Student: A phenylalanine sits among charged residues on a helix of our target, S-adenosylmethionine decarboxylase proenzyme. How does the starting nanobody meet it?

The target sequence: MQAKIWNHSEWIKETQSKKLRQFFDEVLDKCGFHILDVTEHHFKPQGYTCLYLLSESHFAIHTFPEYGKSYIELSSCNMEYYKRFIELIKDL

The starting nanobody: QLQLVESGGGLVQAGGSLRLSCTASGSGYLMGWFRQGPGKEREFVAVIRLIFGRTYYVDSVKGRFTISRDNAKNTLYLQMNSLKSEDTAVYYCAALVLRADEEDYWGKGTRVTVSS

Backbone model:
Amino acid sequence: MQAKIWNHSEWIKETQSKKLRQFFDEVLDKCGFHILDVTEHHFKPQGYTCLYLLSESHFAIHTFPEYGKSYIELSSCNMEYYKRFIELIKDL
Amino acid sequence: QLQLVESGGGLVQAGGSLRLSCTASGSGYLMGWFRQGPGKEREFVAVIRLIFGRTYYVDSVKGRFTISRDNAKNTLYLQMNSLKSEDTAVYYCAALVLRADEEDYWGKGTRVTVSS
């Protein structure tokens, strides 16, 4: 038996933690992911990391305000929810 | 390439109303209106986050301006009521993109002049 995992990562322009949470909480919910827990940390002097524990998946946000961008990563065993995520953000 | 075409600008007396339109060939993470008054820097006016319909306004226009979108026509609107002389500016439609490797898109602008 083999686990199959779909992975997506990309750089985005938004670096404000509140805006990122507001947006991705809604995106993940709309795709069908169930958010089980969220762990976040604000670094000194700047930077923010947010890890979402999802039912069959995880989602991560890493901000780099000094470069004006953030890195996001979705790793999921659920192909359907993964495809919905990709479709939702592909034209944004 | 996303194309944005504004219309609806003109001359209006203080206290009056105008509706700006922006026809878009696509969408962005945020879409909205910015303005540049004489001798001023371009400033944020109103934006809408299309996926969830959330709207954000600069404080000086809250209660007077309303942003909306007609998805079927792919058209963004700015309803401007109770216009003041300080609202005189060139108004730009913009589509702000999510991806870091893409540039934002801007229209050519439409002029709004509010006379006393």

Tutor: Every structure and outcome here is a computed prediction, untested by experiment. Numbering runs sequentially along each chain, without an antibody scheme.

That residue is Phe23, which forms a hydrophobic patch with the target's Leu88 and Leu92. The binder surrounds it with Tyr29, Arg49, Ile51 and Phe52. Nearby, the binder's CDR3 loop makes backbone hydrogen bonds to the target's Trp11 and Lys13, flanked by salt bridges from binder Arg99 to target Glu10 and binder Asp104 to target Lys13.

Student: What does Val97Arg do in the binder's CDR3?

Tutor: It is predicted to strengthen binding and becomes the best design so far. Valine only grazes the target's Lys13 and Leu92. The longer arginine rests against Leu92 and hydrogen-bonds to the backbone of Asp91 and Leu92, which probably explains the gain. Binder Ser27 also gains a bond to Asp91's backbone, while binder Phe52 leaves Phe23.

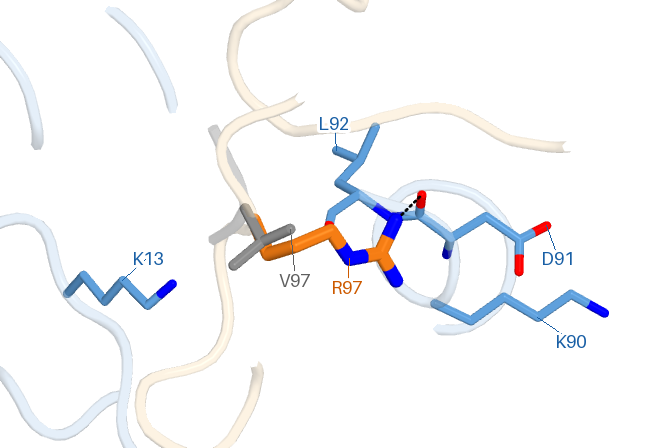
Val97Arg near target Lys13, Asp91 and Leu92, with the old side chain gray, the new one orange and target residues blue. Dashes in these pictures mark polar contacts in a single prediction; the description keeps to bonds found in a majority of the models.

Student: Suppose we add Gly28Ser/Ile51Asp?

Tutor: That candidate is a much poorer predicted binder, with no reliable placement on the target. Ile51 normally nestles against the target's Phe23, Leu88 and Leu92, an unfavorable setting for a charge. Gly28 lies beside target Asp91 and Leu92, however, so either mutation could be responsible.

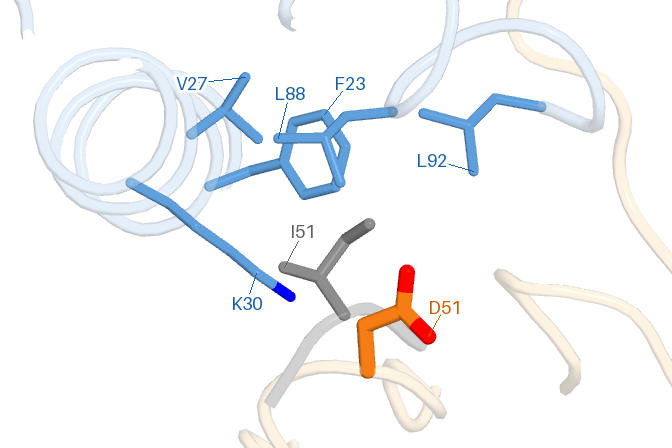
Ile51Asp among target Phe23, Val27, Leu88 and Leu92.

Student: And Arg97Trp/Arg99Leu?

Tutor: Predicted binding weakens sharply, and no dependable pose emerges. These hydrophobic replacements remove both the arginine bonding to the target's terminal backbone and the one pairing with Glu10. Their effects can't be separated.

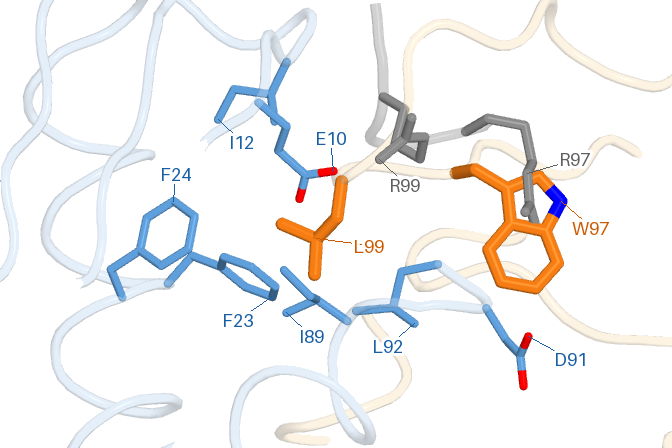
Arg97Trp/Arg99Leu overlaid on the earlier pose, near target Glu10, Asp91 and Leu92.

Student: What about Arg49Leu/Leu50Thr, in CDR2?

Tutor: This is a better predicted binder, and both mutations carry forward alongside Arg97. Leu49 keeps arginine's contact with target Phe23 but gives up its hydrogen bond to Gln22, while position 50 only skims the target before and after. Binder Phe52 returns to Phe23 and leaves Lys30, and binder Ser27 and Tyr56 lose their hydrogen bonds to the target. Leucine may suit an aromatic neighbor better, though the credit belongs to the pair.

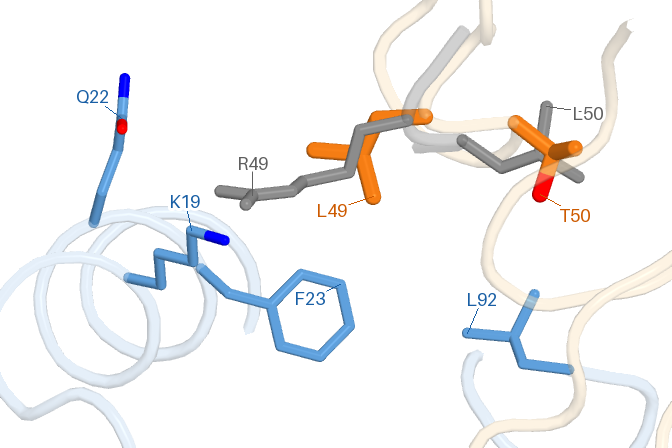
Arg49Leu/Leu50Thr beside target Gln22, Phe23 and Leu92.

Student: How does Arg99Glu compare with that design?

Tutor: It is predicted to weaken binding greatly, leaving the pose uncertain. Arg99 lies against the target's Glu10 and forms a salt bridge with it. Glutamate would probably turn that attraction into repulsion.

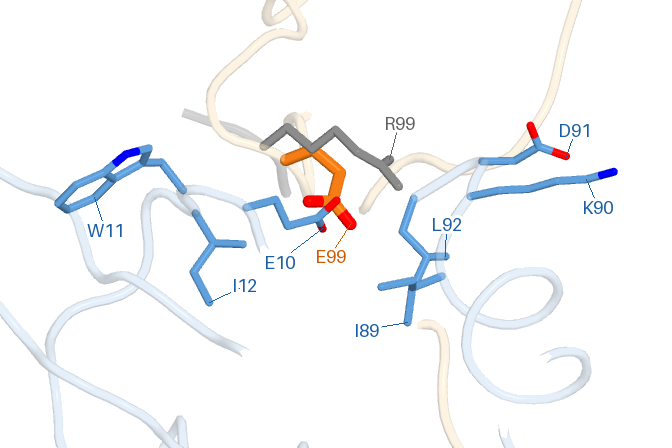
Arg99Glu overlaid on the earlier pose, near target Glu10 and Asp91.

Student: What happens with Gly28His?

Tutor: We get a far poorer predicted binder that can't be placed with confidence. Glycine hardly contacts the target's Asp91 and Leu92, so its value may lie in leaving room or permitting a particular bend in the loop.

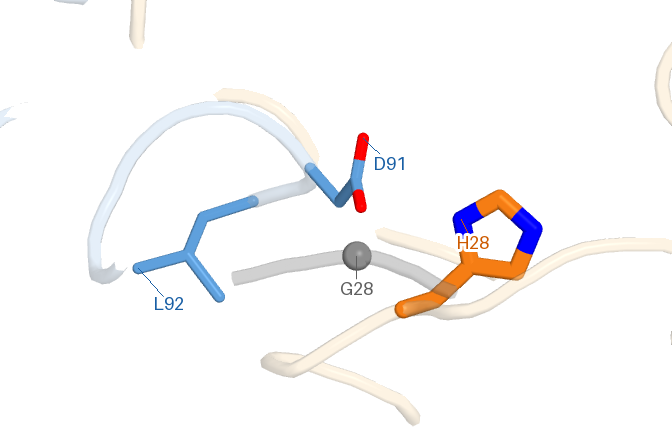
Gly28His overlaid on the earlier pose, beside target Asp91 and Leu92.

Student: And Gly28Ala/Phe52Arg?

Tutor: Together they weaken predicted binding a great deal. Ala28 stays as peripheral as glycine. Phe52 lies across target Phe23, Glu26 and Val27, whereas arginine merely brushes Glu26. The binder shifts, separating its Leu49 from Phe23 and its Leu98 from Leu92, and breaking its Arg54 salt bridge to Glu26. Neither mutation can be blamed alone.

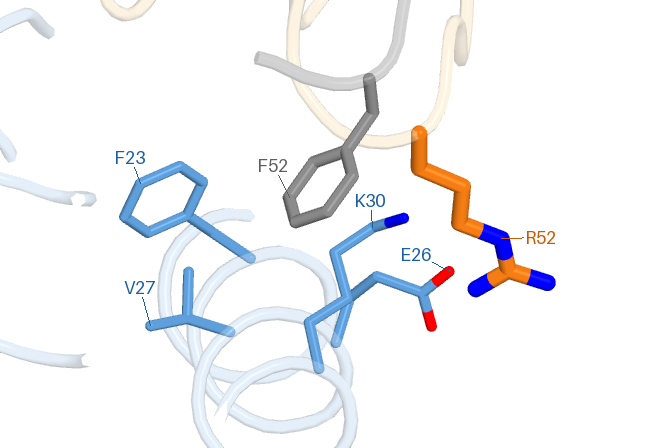
Phe52Arg beside target Phe23, Glu26, Val27 and Lys30.

Student: Does Glu103Val change anything?

Tutor: Predicted binding is about the same, and the best design so far keeps glutamate. Both side chains make only glancing contact with target Lys13, so this position seems to contribute little.

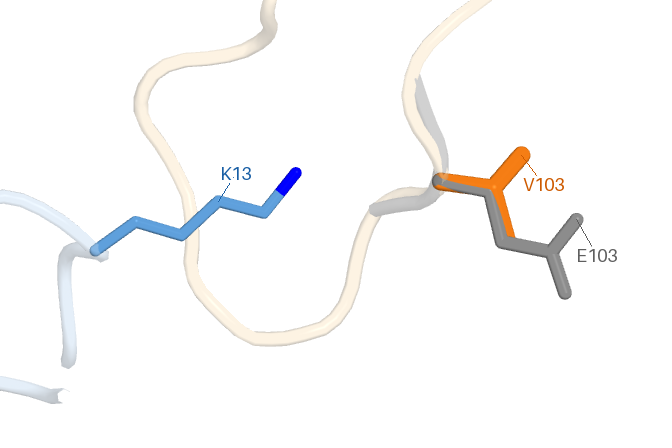
Glu103Val near target Lys13.

Student: What does Arg97Asp do?

Tutor: It makes a much poorer predicted binder, without a trustworthy pose. In the best design so far, Arg97 has hydrogen bonds to target Lys13 and the backbone of Asp91. An aspartate side chain can't donate such bonds, and Asp91 may repel it.

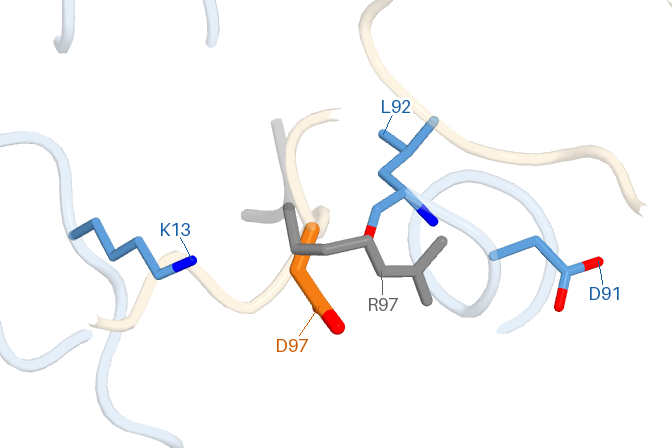
Arg97Asp overlaid on the earlier pose, near target Lys13, Asp91 and Leu92.

Student: How about Ala100Asp?

Tutor: This mutation is predicted to weaken binding. Both residues bond backbone to backbone with target Trp11 and sit against Trp11, Ile12 and Lys69, so the contacts don't explain it. Partly burying a charge may cost more than the nearby lysine repays.

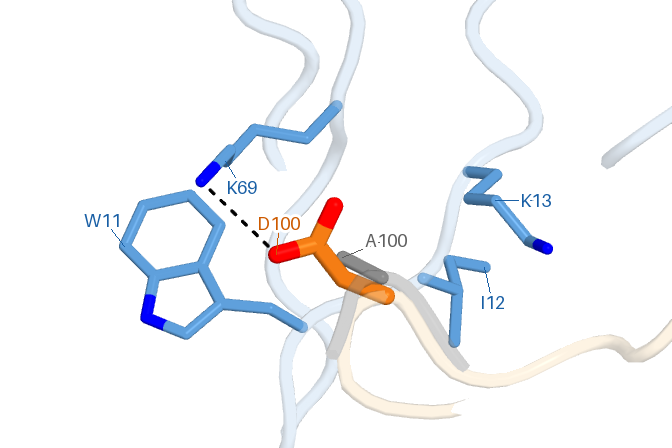
Ala100Asp beside target Trp11, Ile12 and Lys69.

Student: Where does Arg97Gly rank?

Tutor: As a far poorer predicted binder. Arginine's hydrogen bonds to target Lys13 and Asp91 vanish, leaving faint contact with Lys13 and Leu92. Binder Arg99 picks up a bond to Leu92's backbone, apparently too little compensation. Since glycine adds neither bulk nor charge, this suggests that arginine itself contributes.

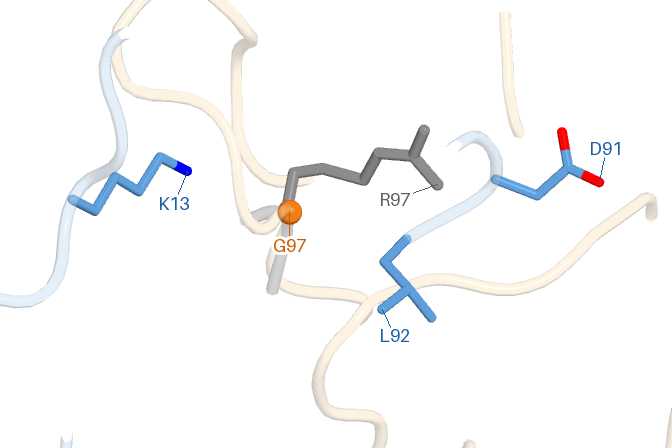
Arg97Gly near target Lys13, Asp91 and Leu92.

Student: What about Tyr29Val, in CDR1?

Tutor: Binding is predicted to weaken severely, and the pose is unresolved. Tyrosine's ring touches both Phe23 and Leu92 on the target. Valine is hydrophobic too, but probably too short to span them.

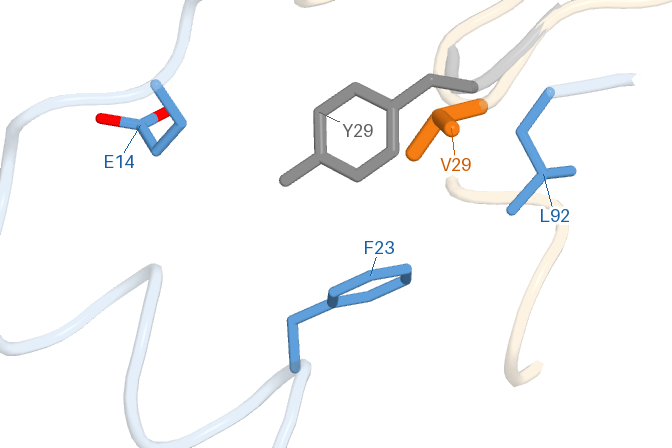
Tyr29Val overlaid on the earlier pose, near target Glu14, Phe23 and Leu92.

Student: And the combination Arg99Leu/Ala100Asp?

Tutor: That candidate is a much poorer predicted binder. Neither position holds a consistent contact, so the salt bridge to target Glu10 and the backbone bond to Trp11 both go. Ala100Asp alone keeps its contacts and costs less, which suggests that replacing Arg99 adds to the damage.

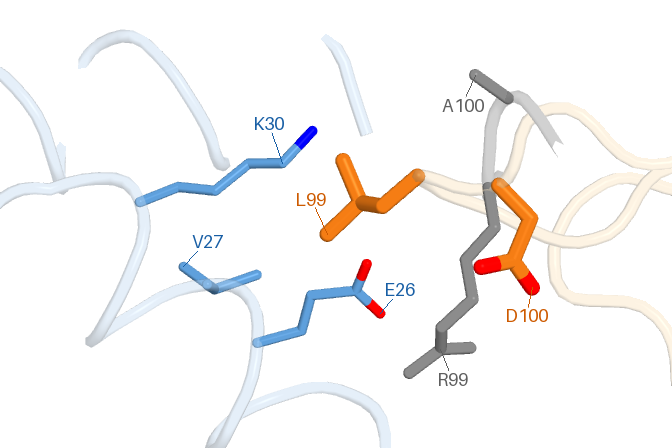
Arg99Leu/Ala100Asp with the old binder overlaid on the new pose, near target Glu26, Val27 and Lys30.

Student: How does Tyr29Trp fare?

Tutor: It weakens predicted binding, though less than valine does. Tryptophan retains the contacts with target Phe23 and Leu92 and adds Glu14, so lost contacts aren't the explanation. Perhaps the larger ring fits less comfortably.

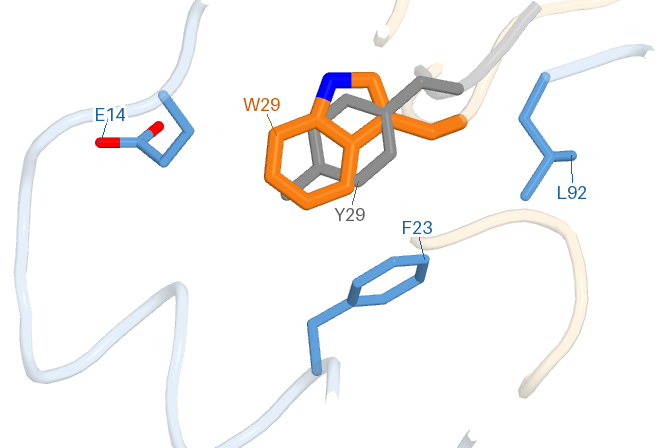
Tyr29Trp among target Glu14, Phe23 and Leu92.

Student: What comes of Tyr29Leu/Arg99Val?

Tutor: A far poorer predicted binder, with no convincing pose. It gives up the aromatic ring against target Phe23 and the charge facing Glu10 at once, and either loss could matter.

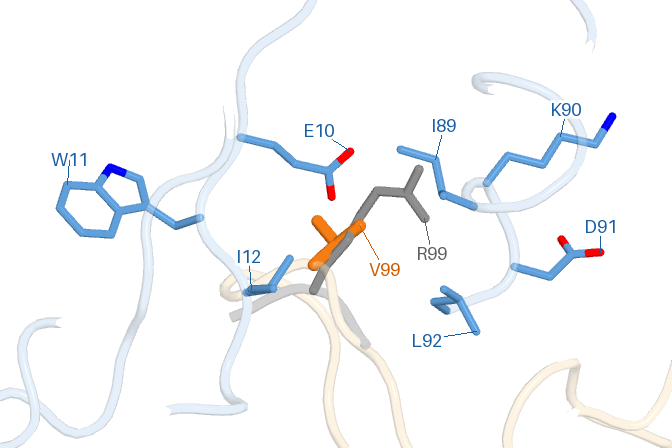
Arg99Val near target Glu10, Trp11 and Ile12.

Student: And Gly28Ile?

Tutor: Predicted binding is much weaker. Glycine's light touch on target Asp91 and Leu92 gives way to no lasting contact. As with histidine, a bulky side chain may crowd the approach or distort the loop.

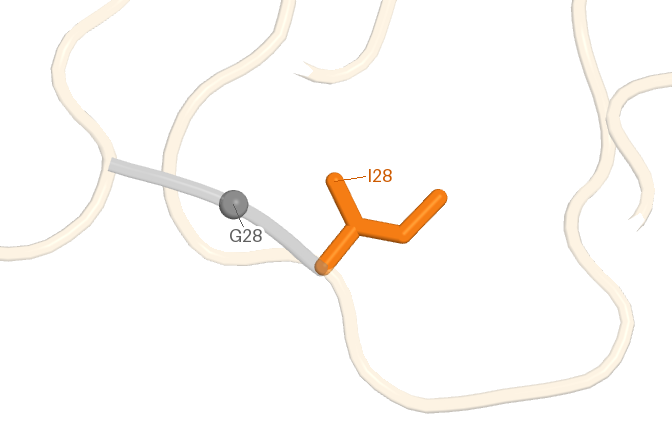
Gly28Ile with the old binder overlaid on the new pose and no target residue close enough to draw.

Student: What does Phe52Gly do?

Tutor: It is predicted to strengthen binding greatly and joins the best design so far. The ring's packing against target Phe23, Glu26 and Val27 dwindles to a slight touch on Glu26. Meanwhile binder Tyr29 trades Leu92 for packing and a hydrogen bond with target Glu14, binder Leu30 meets target Lys19, and binder Arg54 loses its salt bridge to Glu26. Removing the ring may let the loops settle more favorably, although the contacts alone don't establish why the gain is so large.

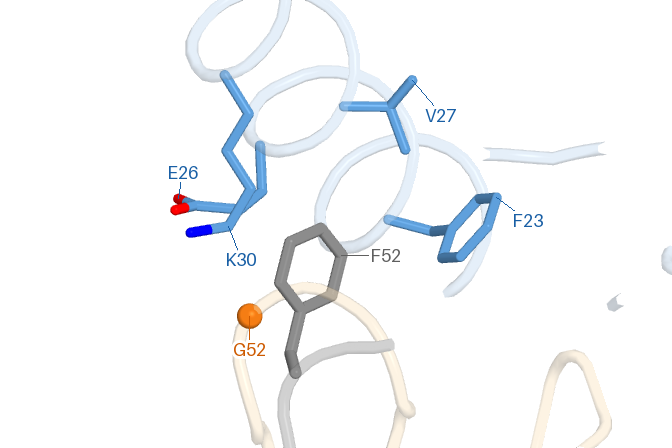
Phe52Gly beside target Phe23, Glu26, Val27 and Lys30.

Student: On that background, what about Tyr29Gln/Asp104Glu?

Tutor: The pair is predicted to weaken binding drastically, and no reliable pose remains. Glutamine can hydrogen-bond but lacks the ring that lies against target Glu14 and Phe23. Glutamate keeps the charge of Asp104, yet its extra length could disturb the salt bridge to target Lys13. We can't tell which matters more.

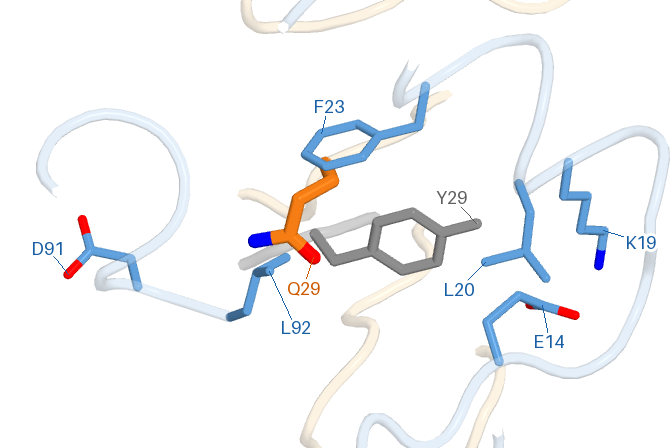
Tyr29Gln near target Glu14, Lys19, Phe23 and Leu92.

Student: And Leu49Gly?

Tutor: This is a poorer predicted binder, so leucine stays. Leu49 rests against the target's Gln22 and Phe23, whereas glycine keeps no stable contact, and binder Leu30 also comes away from Lys19. The side chain appears to fill useful space.

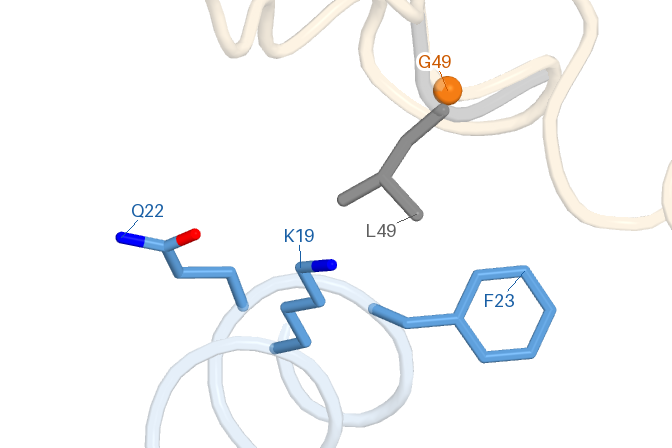
Leu49Gly beside target Lys19, Gln22 and Phe23.

Student: Which design is best overall?

Tutor: The one carrying Arg49Leu/Leu50Thr/Phe52Gly/Val97Arg. It is a far better predicted binder than the start, with a confidently modelled interface.

Its sequence: QLQLVESGGGLVQAGGSLRLSCTASGSGYLMGWFRQGPGKEREFVAVILTIGGRTYYVDSVKGRFTISRDNAKNTLYLQMNSLKSEDTAVYYCAALRLRADEEDYWGKGTRVTVSS

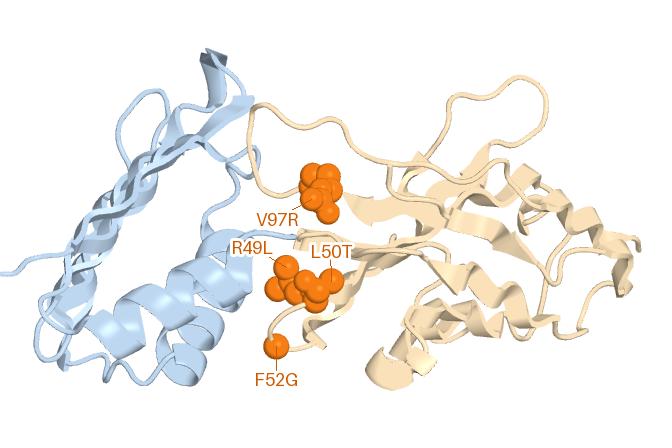
The whole final complex, with the target pale blue, the binder pale orange and side chains that differ from the start as orange spheres.

Student: So what does this target want from a binder?

Tutor: The predictions favor hydrophobic cover for its Phe23, supplied by the binder's Leu49, Ile51 and Leu98, with the latter two also reaching Leu92. At binder position 29 they prefer tyrosine to valine or tryptophan, and in the best design it both touches Phe23 and hydrogen-bonds to Glu14.

They also favor a CDR3 whose backbone pairs with the target's Trp11 and Lys13, with small, uncharged alanine at position 100. Around that pairing, binder Arg97 bonds to the backbone of Asp91, binder Arg99 pairs with Glu10, and binder Asp104 pairs with Lys13, though its role is never isolated.

Glycine is favored at binder positions 28 and 52, while 103 tolerates valine. The predictions argue against bulk at 28, negative charge at 97, 99 or 100, and stripping the side chain from 49 or 97.